# Substitutions in a minibinder against a glycosyl transferase family 28 domain

The target is a Lactobacillaceae protein containing a glycosyl transferase family 28 C-terminal domain. Its site combines helices bearing aromatic and aliphatic side chains with largely polar loops. All complex structures here were predicted, and every effect on binding was computed from those models rather than measured.

Target sequence: MIFVTVGTHEQPFDRLLREVDKLIEKKVITEKVIMQTGFSKYTPKNAEWKSFLSYDQMDQMIVSSHIVISHGGPASFLNVMSQGKTPIVVPRLSEFHEHVNDHQLIFVQQLIDRGYDIKLVNPIDNLGDTIKQYDKHAESYKSHNSQFMDSFENVVHDLF

Starting binder, 63 residues: MTEEEVEKIIREIRENFKLEKHKEFLLEDLSGIADAEGKDDLVEVVDEAALEVLEDHLEEKKQ

Backbone model:
Amino acid sequence: MIFVTVGTHEQPFDRLLREVDKLIEKKVITEKVIMQTGFSKYTPKNAEWKSFLSYDQMDQMIVSSHIVISHGGPASFLNVMSQGKTPIVVPRLSEFHEHVNDHQLIFVQQLIDRGYDIKLVNPIDNLGDTIKQYDKHAESYKSHNSQFMDSFENVVHDLF
Amino acid sequence: MTEEEVEKIIREIRENFKLEKHKEFLLEDLSGIADAEGKDDLVEVVDEAALEVLEDHLEEKKQ
Repeated sequence: MIFVTVGTHEQPFDRLLREVDKLIEKKVITEKVIMQTGFSKYTPKNAEWKSFLSYDQMDQMIVSSHIVISHGGPASFLNVMSQGKTPIVVPRLSEFHEHVNDHQLIFVQQLIDRGYDIKLVNPIDNLGDTIKQYDKHAESYKSHNSQFMDSFENVVHDLF
Repeated sequence: MTEEEVEKIIREIRENFKLEKHKEFLLEDLSGIADAEGKDDLVEVVDEAALEVLEDHLEEKKQ
């Protein structure tokens, strides 16, 4: 299952919802999709949707989905990461009146530069290919991250 | 909202055991309010707090 979330920001994020709906129509996405649409004005035609979910419902959607496509609100996509998943992140951009500034794009890029495993999508045209390649990337990251955690614990023990 | 008020809210979210389960969603909602007010610097403050929550979570899993 794929879960799409646009957060609770007042500005619509119709651009993401339209792209996902288009990918379903073109059969690029063939699995079940659920969209949390927030204040967006676009109504998905090819997926189940709801404007707002409870925090428990949001957690359940993230747990139940092998792919989570999130807007670039850091609290949103970092929550996905806290559950051991690589988020696909489509940042809100000021040029489309989706956010007051381009902070979402800048922050995601900084985290990627620090080595966090995030699939940034900009321009949005890359979303389809990112979804198609997702399973290969997720498998590679999980193996690498496990080795890092084991090594880090040993180093800390040796220091004390 | 002022920076001081935002920082007090962030501290309450991080320190209140009753809020433990939903810290990330509460920070997301706070970020949306700051953005709606056009307060770029407060959006950044909230987003850095969200990163700290993630990093604390990762440290806990190491144990």

The binder's second helix ran from target Y55 and N79 to the loop spanning T8 to Q11. Its third helix lay along target V100, H103, F107, L78 and S82.

## Round 1: E to S at position 28, E to L at position 59

Binder E28, on the second helix, hydrogen-bonded to target H71, while E59, on the third, had no lasting contact. Relative to the starting design, the pair weakened the predicted association. The variant could not be placed reliably, so losing the glutamate's reach at 28 is only a possible cause.

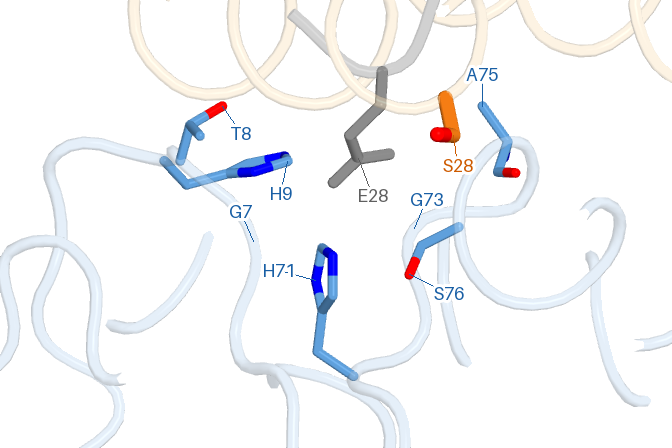
E to S at 28, overlaid on the earlier pose near target T8, H71 and S76, with the old side chain gray, the new one orange and target residues blue. These views use one predicted model apiece and draw its polar contacts as dashes; the text follows the consensus of the predictions, so the two can differ.

## Round 2: E to L at position 24

Binder E24, on the second helix, rested against target N79. With leucine in place, the target was predicted to be engaged better, and this became the running best. L24 kept that contact, while binder K21 moved its salt bridge from target D56 to D59. Leucine probably costs less to bury here than a carboxylate.

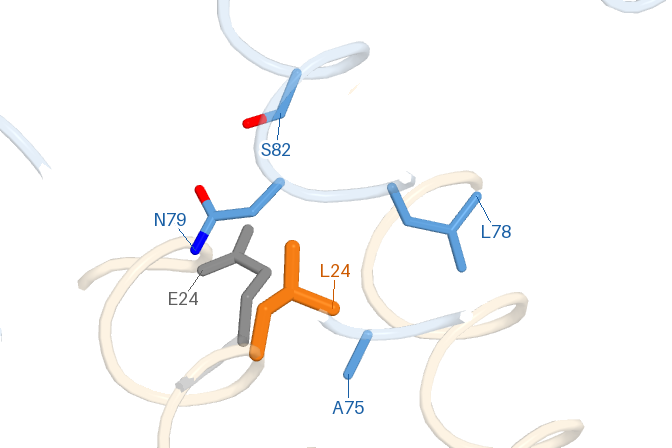
E to L at 24, beside target L78, N79 and S82.

## Round 3: S to N at position 31, H to Y at position 57

Binder S31 grazed target H9, and binder H57 grazed target S82. Predicted binding strength for the variant seemed lower than for the running best. No dependable pose emerged to show whether either larger side chain was responsible.

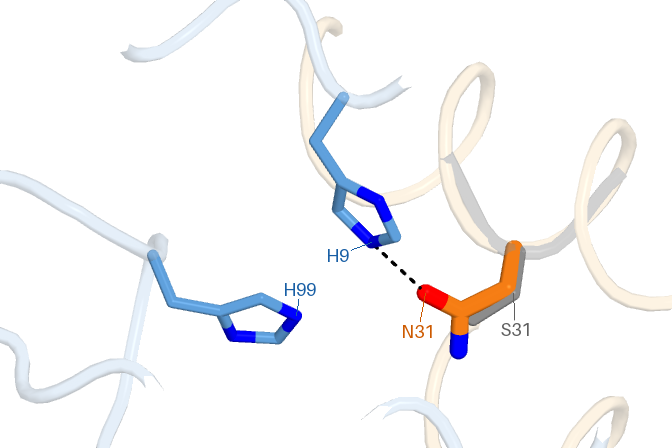
S to N at 31, near target H9 and H99.

## Round 4: F to L at position 25

Binder F25 lay against target Y55, M58, D59 and N79. Relative to the running best, leucine strengthened the modelled association and was kept. L25 retained these contacts except D59, and binder K21 and H22 regained earlier bonds to target D56. The smaller hydrophobe may have let its neighbours settle better in this background.

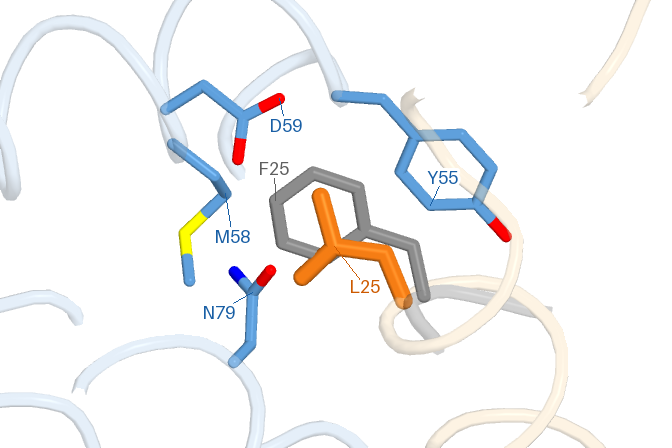
F to L at 25, among target Y55, M58, D59 and N79.

## Round 5: G to Q at position 32, A to V at position 36

Late in the second helix, binder G32 only brushed target H9, and A36 sat against target E10. With both substitutions in place, predicted engagement was far worse than for the running best. Q32 hydrogen-bonded to the backbone of target T8 and H9, and V36 still met E10. These contacts do not explain the loss, though added bulk may crowd the loop.

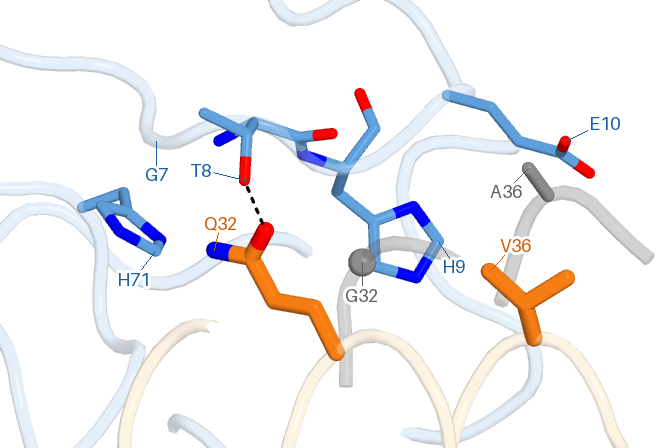
G to Q at 32 and A to V at 36, along target T8, H9 and E10.

## Round 6: H to E at position 22, E to M at position 28

Binder H22 touched target Y55 and hydrogen-bonded to D56; binder E28 bonded to target H71 and lay against A75 and S76. Computed binding strength seemed far lower than for the running best. The variant had no reliable placement. Glutamate might repel target D56, and methionine cannot replace a carboxylate's hydrogen bonds, but these effects were not separated.

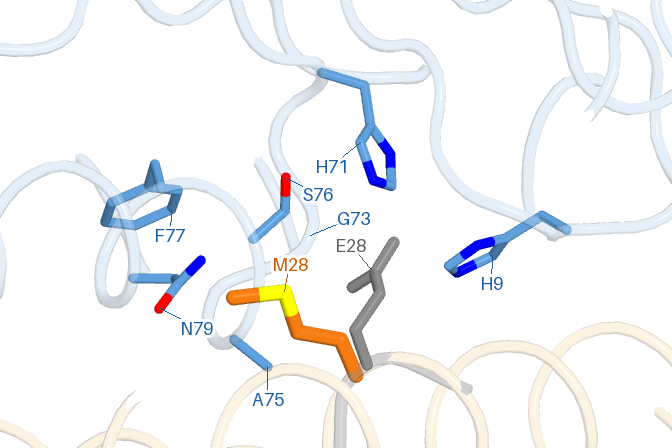
E to M at 28, overlaid on the earlier pose near target H71, A75 and S76.

## Round 7: E to H at position 55

Binder E55, on the third helix, formed a salt bridge with target R114 and a hydrogen bond to Y116. Relative to the running best, histidine greatly weakened the predicted association. H55 kept the hydrogen bond but lost the salt bridge, suggesting that the negative charge mattered.

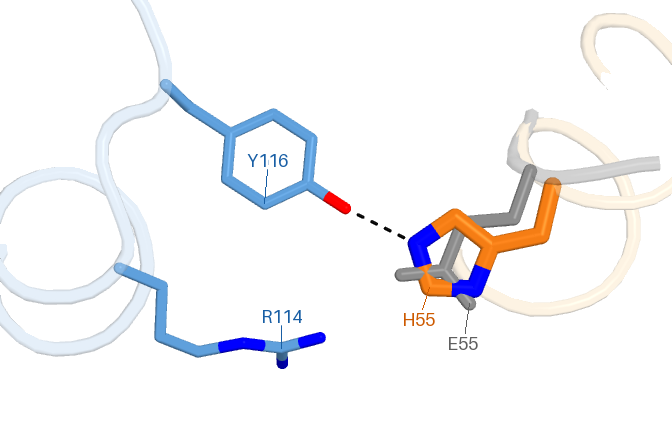
E to H at 55, facing target R114 and Y116.

## Round 8: L to I at position 25, L to M at position 51

Binder L25 contacted target Y55, M58 and N79, while L51 nestled among target L78, F107 and L111. With this pair in place, modelled engagement was far worse than for the running best. The pose was uncertain. Both substitutions preserved hydrophobicity, so shape may matter at one or both positions.

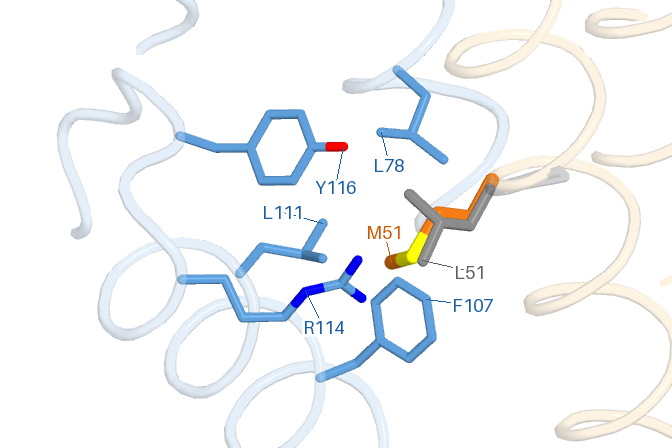
L to M at 51, overlaid on the earlier pose among target L78, F107 and L111.

## Round 9: D to Y at position 40, E to I at position 48

On the third helix, binder D40 skimmed target V100 and N101, and E48 skimmed target F107. Predicted binding strength seemed far higher than for the running best, and both substitutions were carried forward. Y40 packed against target H99 and V100, while I48 still hardly reached F107. Replacing acids near nonpolar surfaces plausibly helped, though this round alone could not divide the credit.

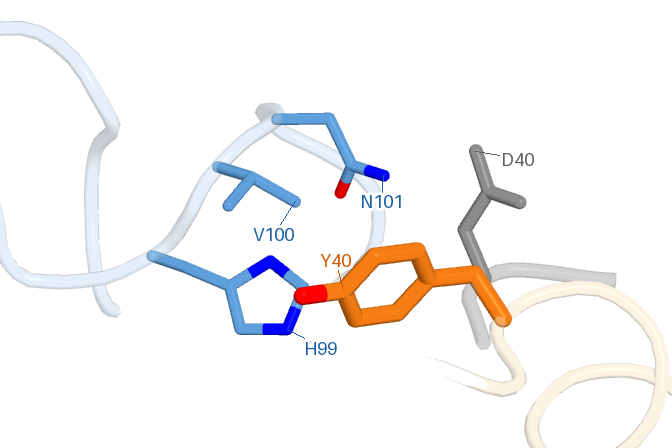
D to Y at 40, beside target H99, V100 and N101.

## Round 10: L to F at position 25

Binder L25 still touched target Y55, M58 and N79. Restoring phenylalanine left the predicted association about the same, so leucine stayed. F25 also reached target D59 and I62, but binder K21 and H22 lost their bonds to target D56. Gains and losses may have cancelled here, unlike in round 4.

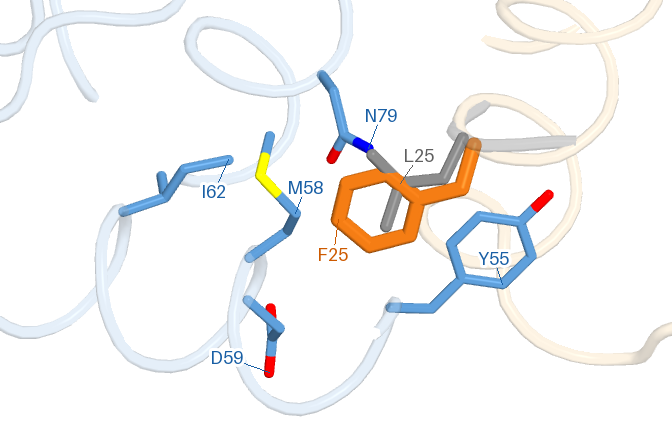
L to F at 25, among target Y55, M58, D59 and I62.

## Round 11: E to V at position 20, L to F at position 25

Binder E20, on the second helix, had no steady partner, and L25 occupied the patch around target Y55. With both replaced, the target was predicted to be engaged about as well as by the running best, which stood. V20 met target S82 and F25 repeated its round 10 contacts, so valine apparently added little.

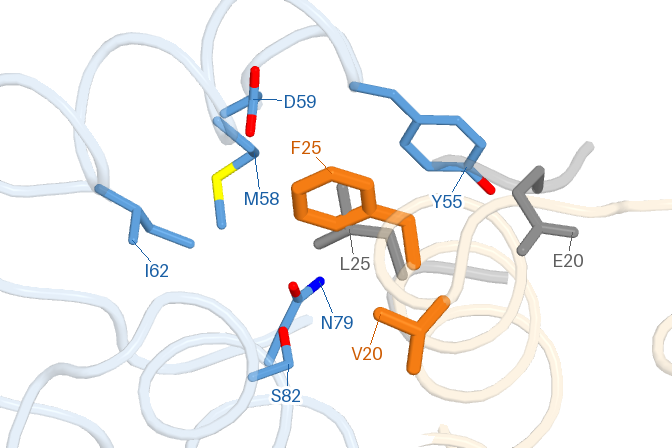
L to F at 25 and E to V at 20, with target Y55, M58 and S82.

## Round 12: I to E at position 48

Binder I48 made only glancing contact with target F107. Computed binding strength for the glutamate variant seemed lower than for the running best. E48 touched F107 just as lightly, and the binder's bonds to target D56 were lost elsewhere. Isoleucine thus probably contributed in round 9, although the local contacts do not show how.

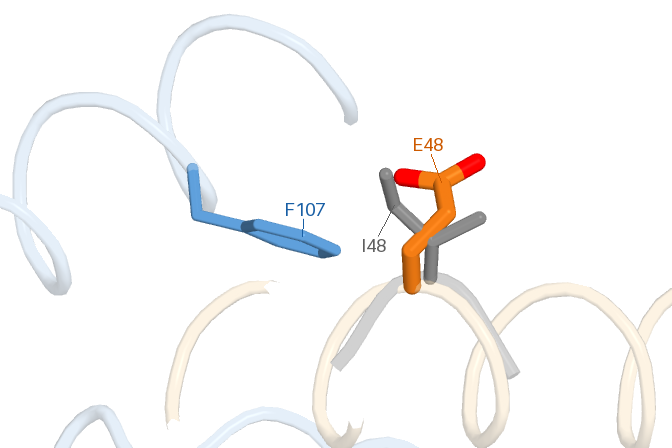
I to E at 48, next to target F107.

## Round 13: L to F at position 25, D to K at 29, S to A at 31, I to E at 48

Binder D29 hydrogen-bonded to target T8 and Y55, and L25 touched target Y55, M58 and N79. Binder S31 and I48 grazed target H9 and F107, respectively. Together the substitutions strengthened the predicted association, giving a new running best.

F25 now lay against target S54, Y55 and M58, and K29 against T8, while A31 and E48 remained peripheral. Separately, F25 had been neutral and E48 unfavorable, which points toward K29, the helix-favoring A31, or an effect of the combination.

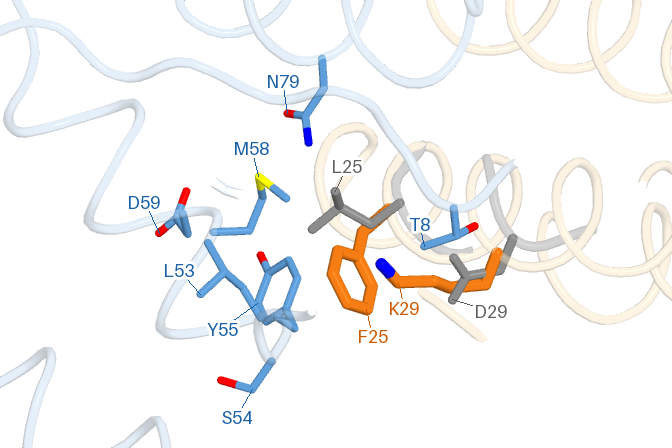
L to F at 25 and D to K at 29, near target T8, S54, Y55 and M58.

## Round 14: E to V at position 20, L to Y at position 54

Binder E20 now touched target S82, and L54, on the third helix, contacted target L78, M81 and S82. With valine and tyrosine in place, modelled engagement was better than for the running best, and both were kept. Each retained its predecessor's contacts, and Y54 also reached target Y116. Valine's earlier neutrality makes the aromatic ring the likelier contributor, though it was not tested alone.

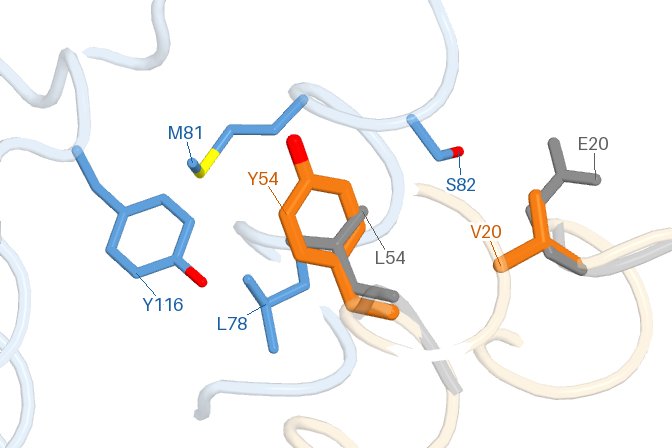
L to Y at 54 and E to V at 20, with target L78, M81, S82 and Y116.

## Round 15: V to Y at position 20

Binder V20 rested on target S82. Predicted binding strength for the tyrosine variant seemed far lower than for the running best. Y20 still met S82, while binder K21 lost its packing against target D59. The ring may be too bulky, but such modest contact changes hardly explain so large a drop.

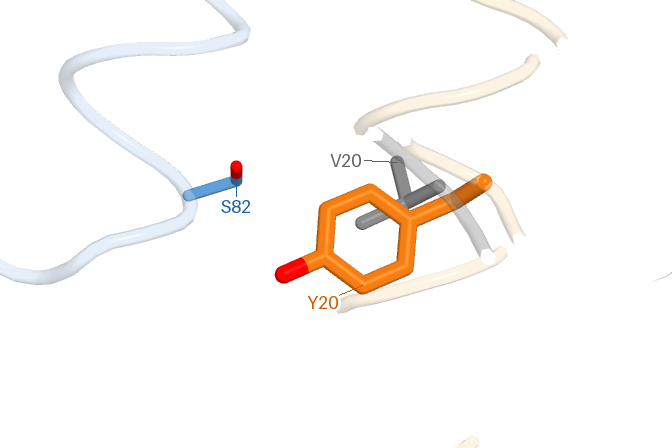
V to Y at 20, beside target S82.

## Round 16: D to S at position 35

Binder D35, on the second helix, lay against target H9 and hydrogen-bonded to Q11, H99 and the E10 backbone. Serine did not appreciably alter the computed association, and aspartate stayed. S35 kept the H9 and Q11 contacts, while binder Y40 picked up target Q11 and H99, perhaps compensating for the lost bonds.

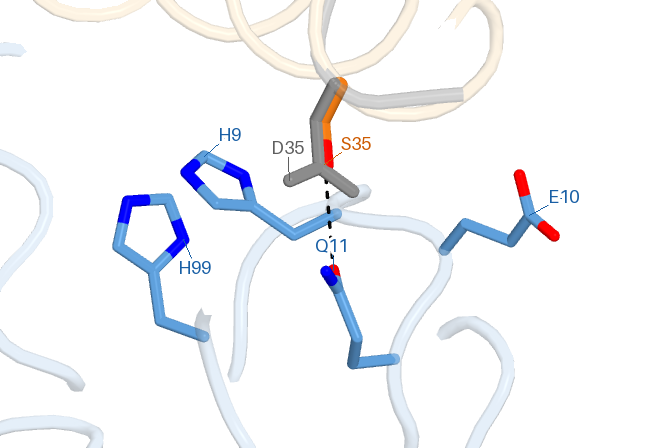
D to S at 35, among target H9, E10, Q11 and H99.

## The resulting design and what the target favors

The best design overall came from round 14: MTEEEVEKIIREIRENFKLVKHKLFLLEKLAGIADAEGKYDLVEVVDEAALEVYEDHLEEKKQ

It differed from the start by V20, L24, K29, A31, Y40 and Y54. Its predicted binding was far better, with a confidently modelled interface.

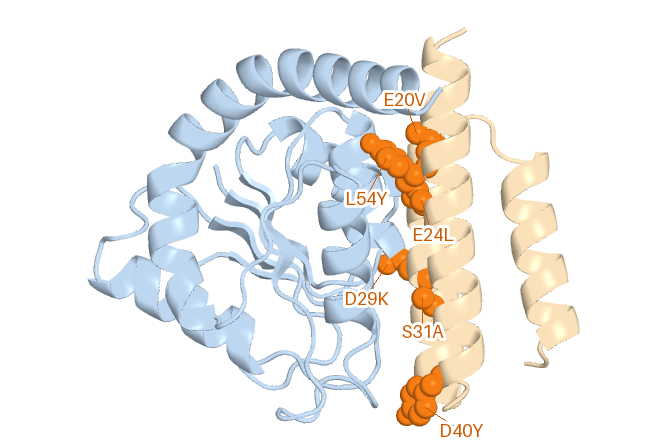
The final complex, with the target pale blue, the binder pale orange and side chains that differ from the start as orange spheres.

The predictions favor hydrophobic packing against the target's helices: leucine at binder position 24 by target N79, leucine or phenylalanine at 25 by target Y55, and leucine at 51 and tyrosine at 54 around target L78. Tyrosine at 40 appears to suit target V100, though it was introduced only in a pair. Isoleucine at 48 outperformed glutamate in a direct comparison, even though the best design carries glutamate.

Among polar contacts, the models favor an acid at binder position 55 facing target R114, and probably glutamate at 28 near target T8, while position 35 accepts aspartate or serine. They argue against tyrosine at 20 and histidine at 55. On the weaker evidence of paired substitutions, they also discourage replacing E28, enlarging positions 32 and 36 together, or combining isoleucine at 25 with methionine at 51.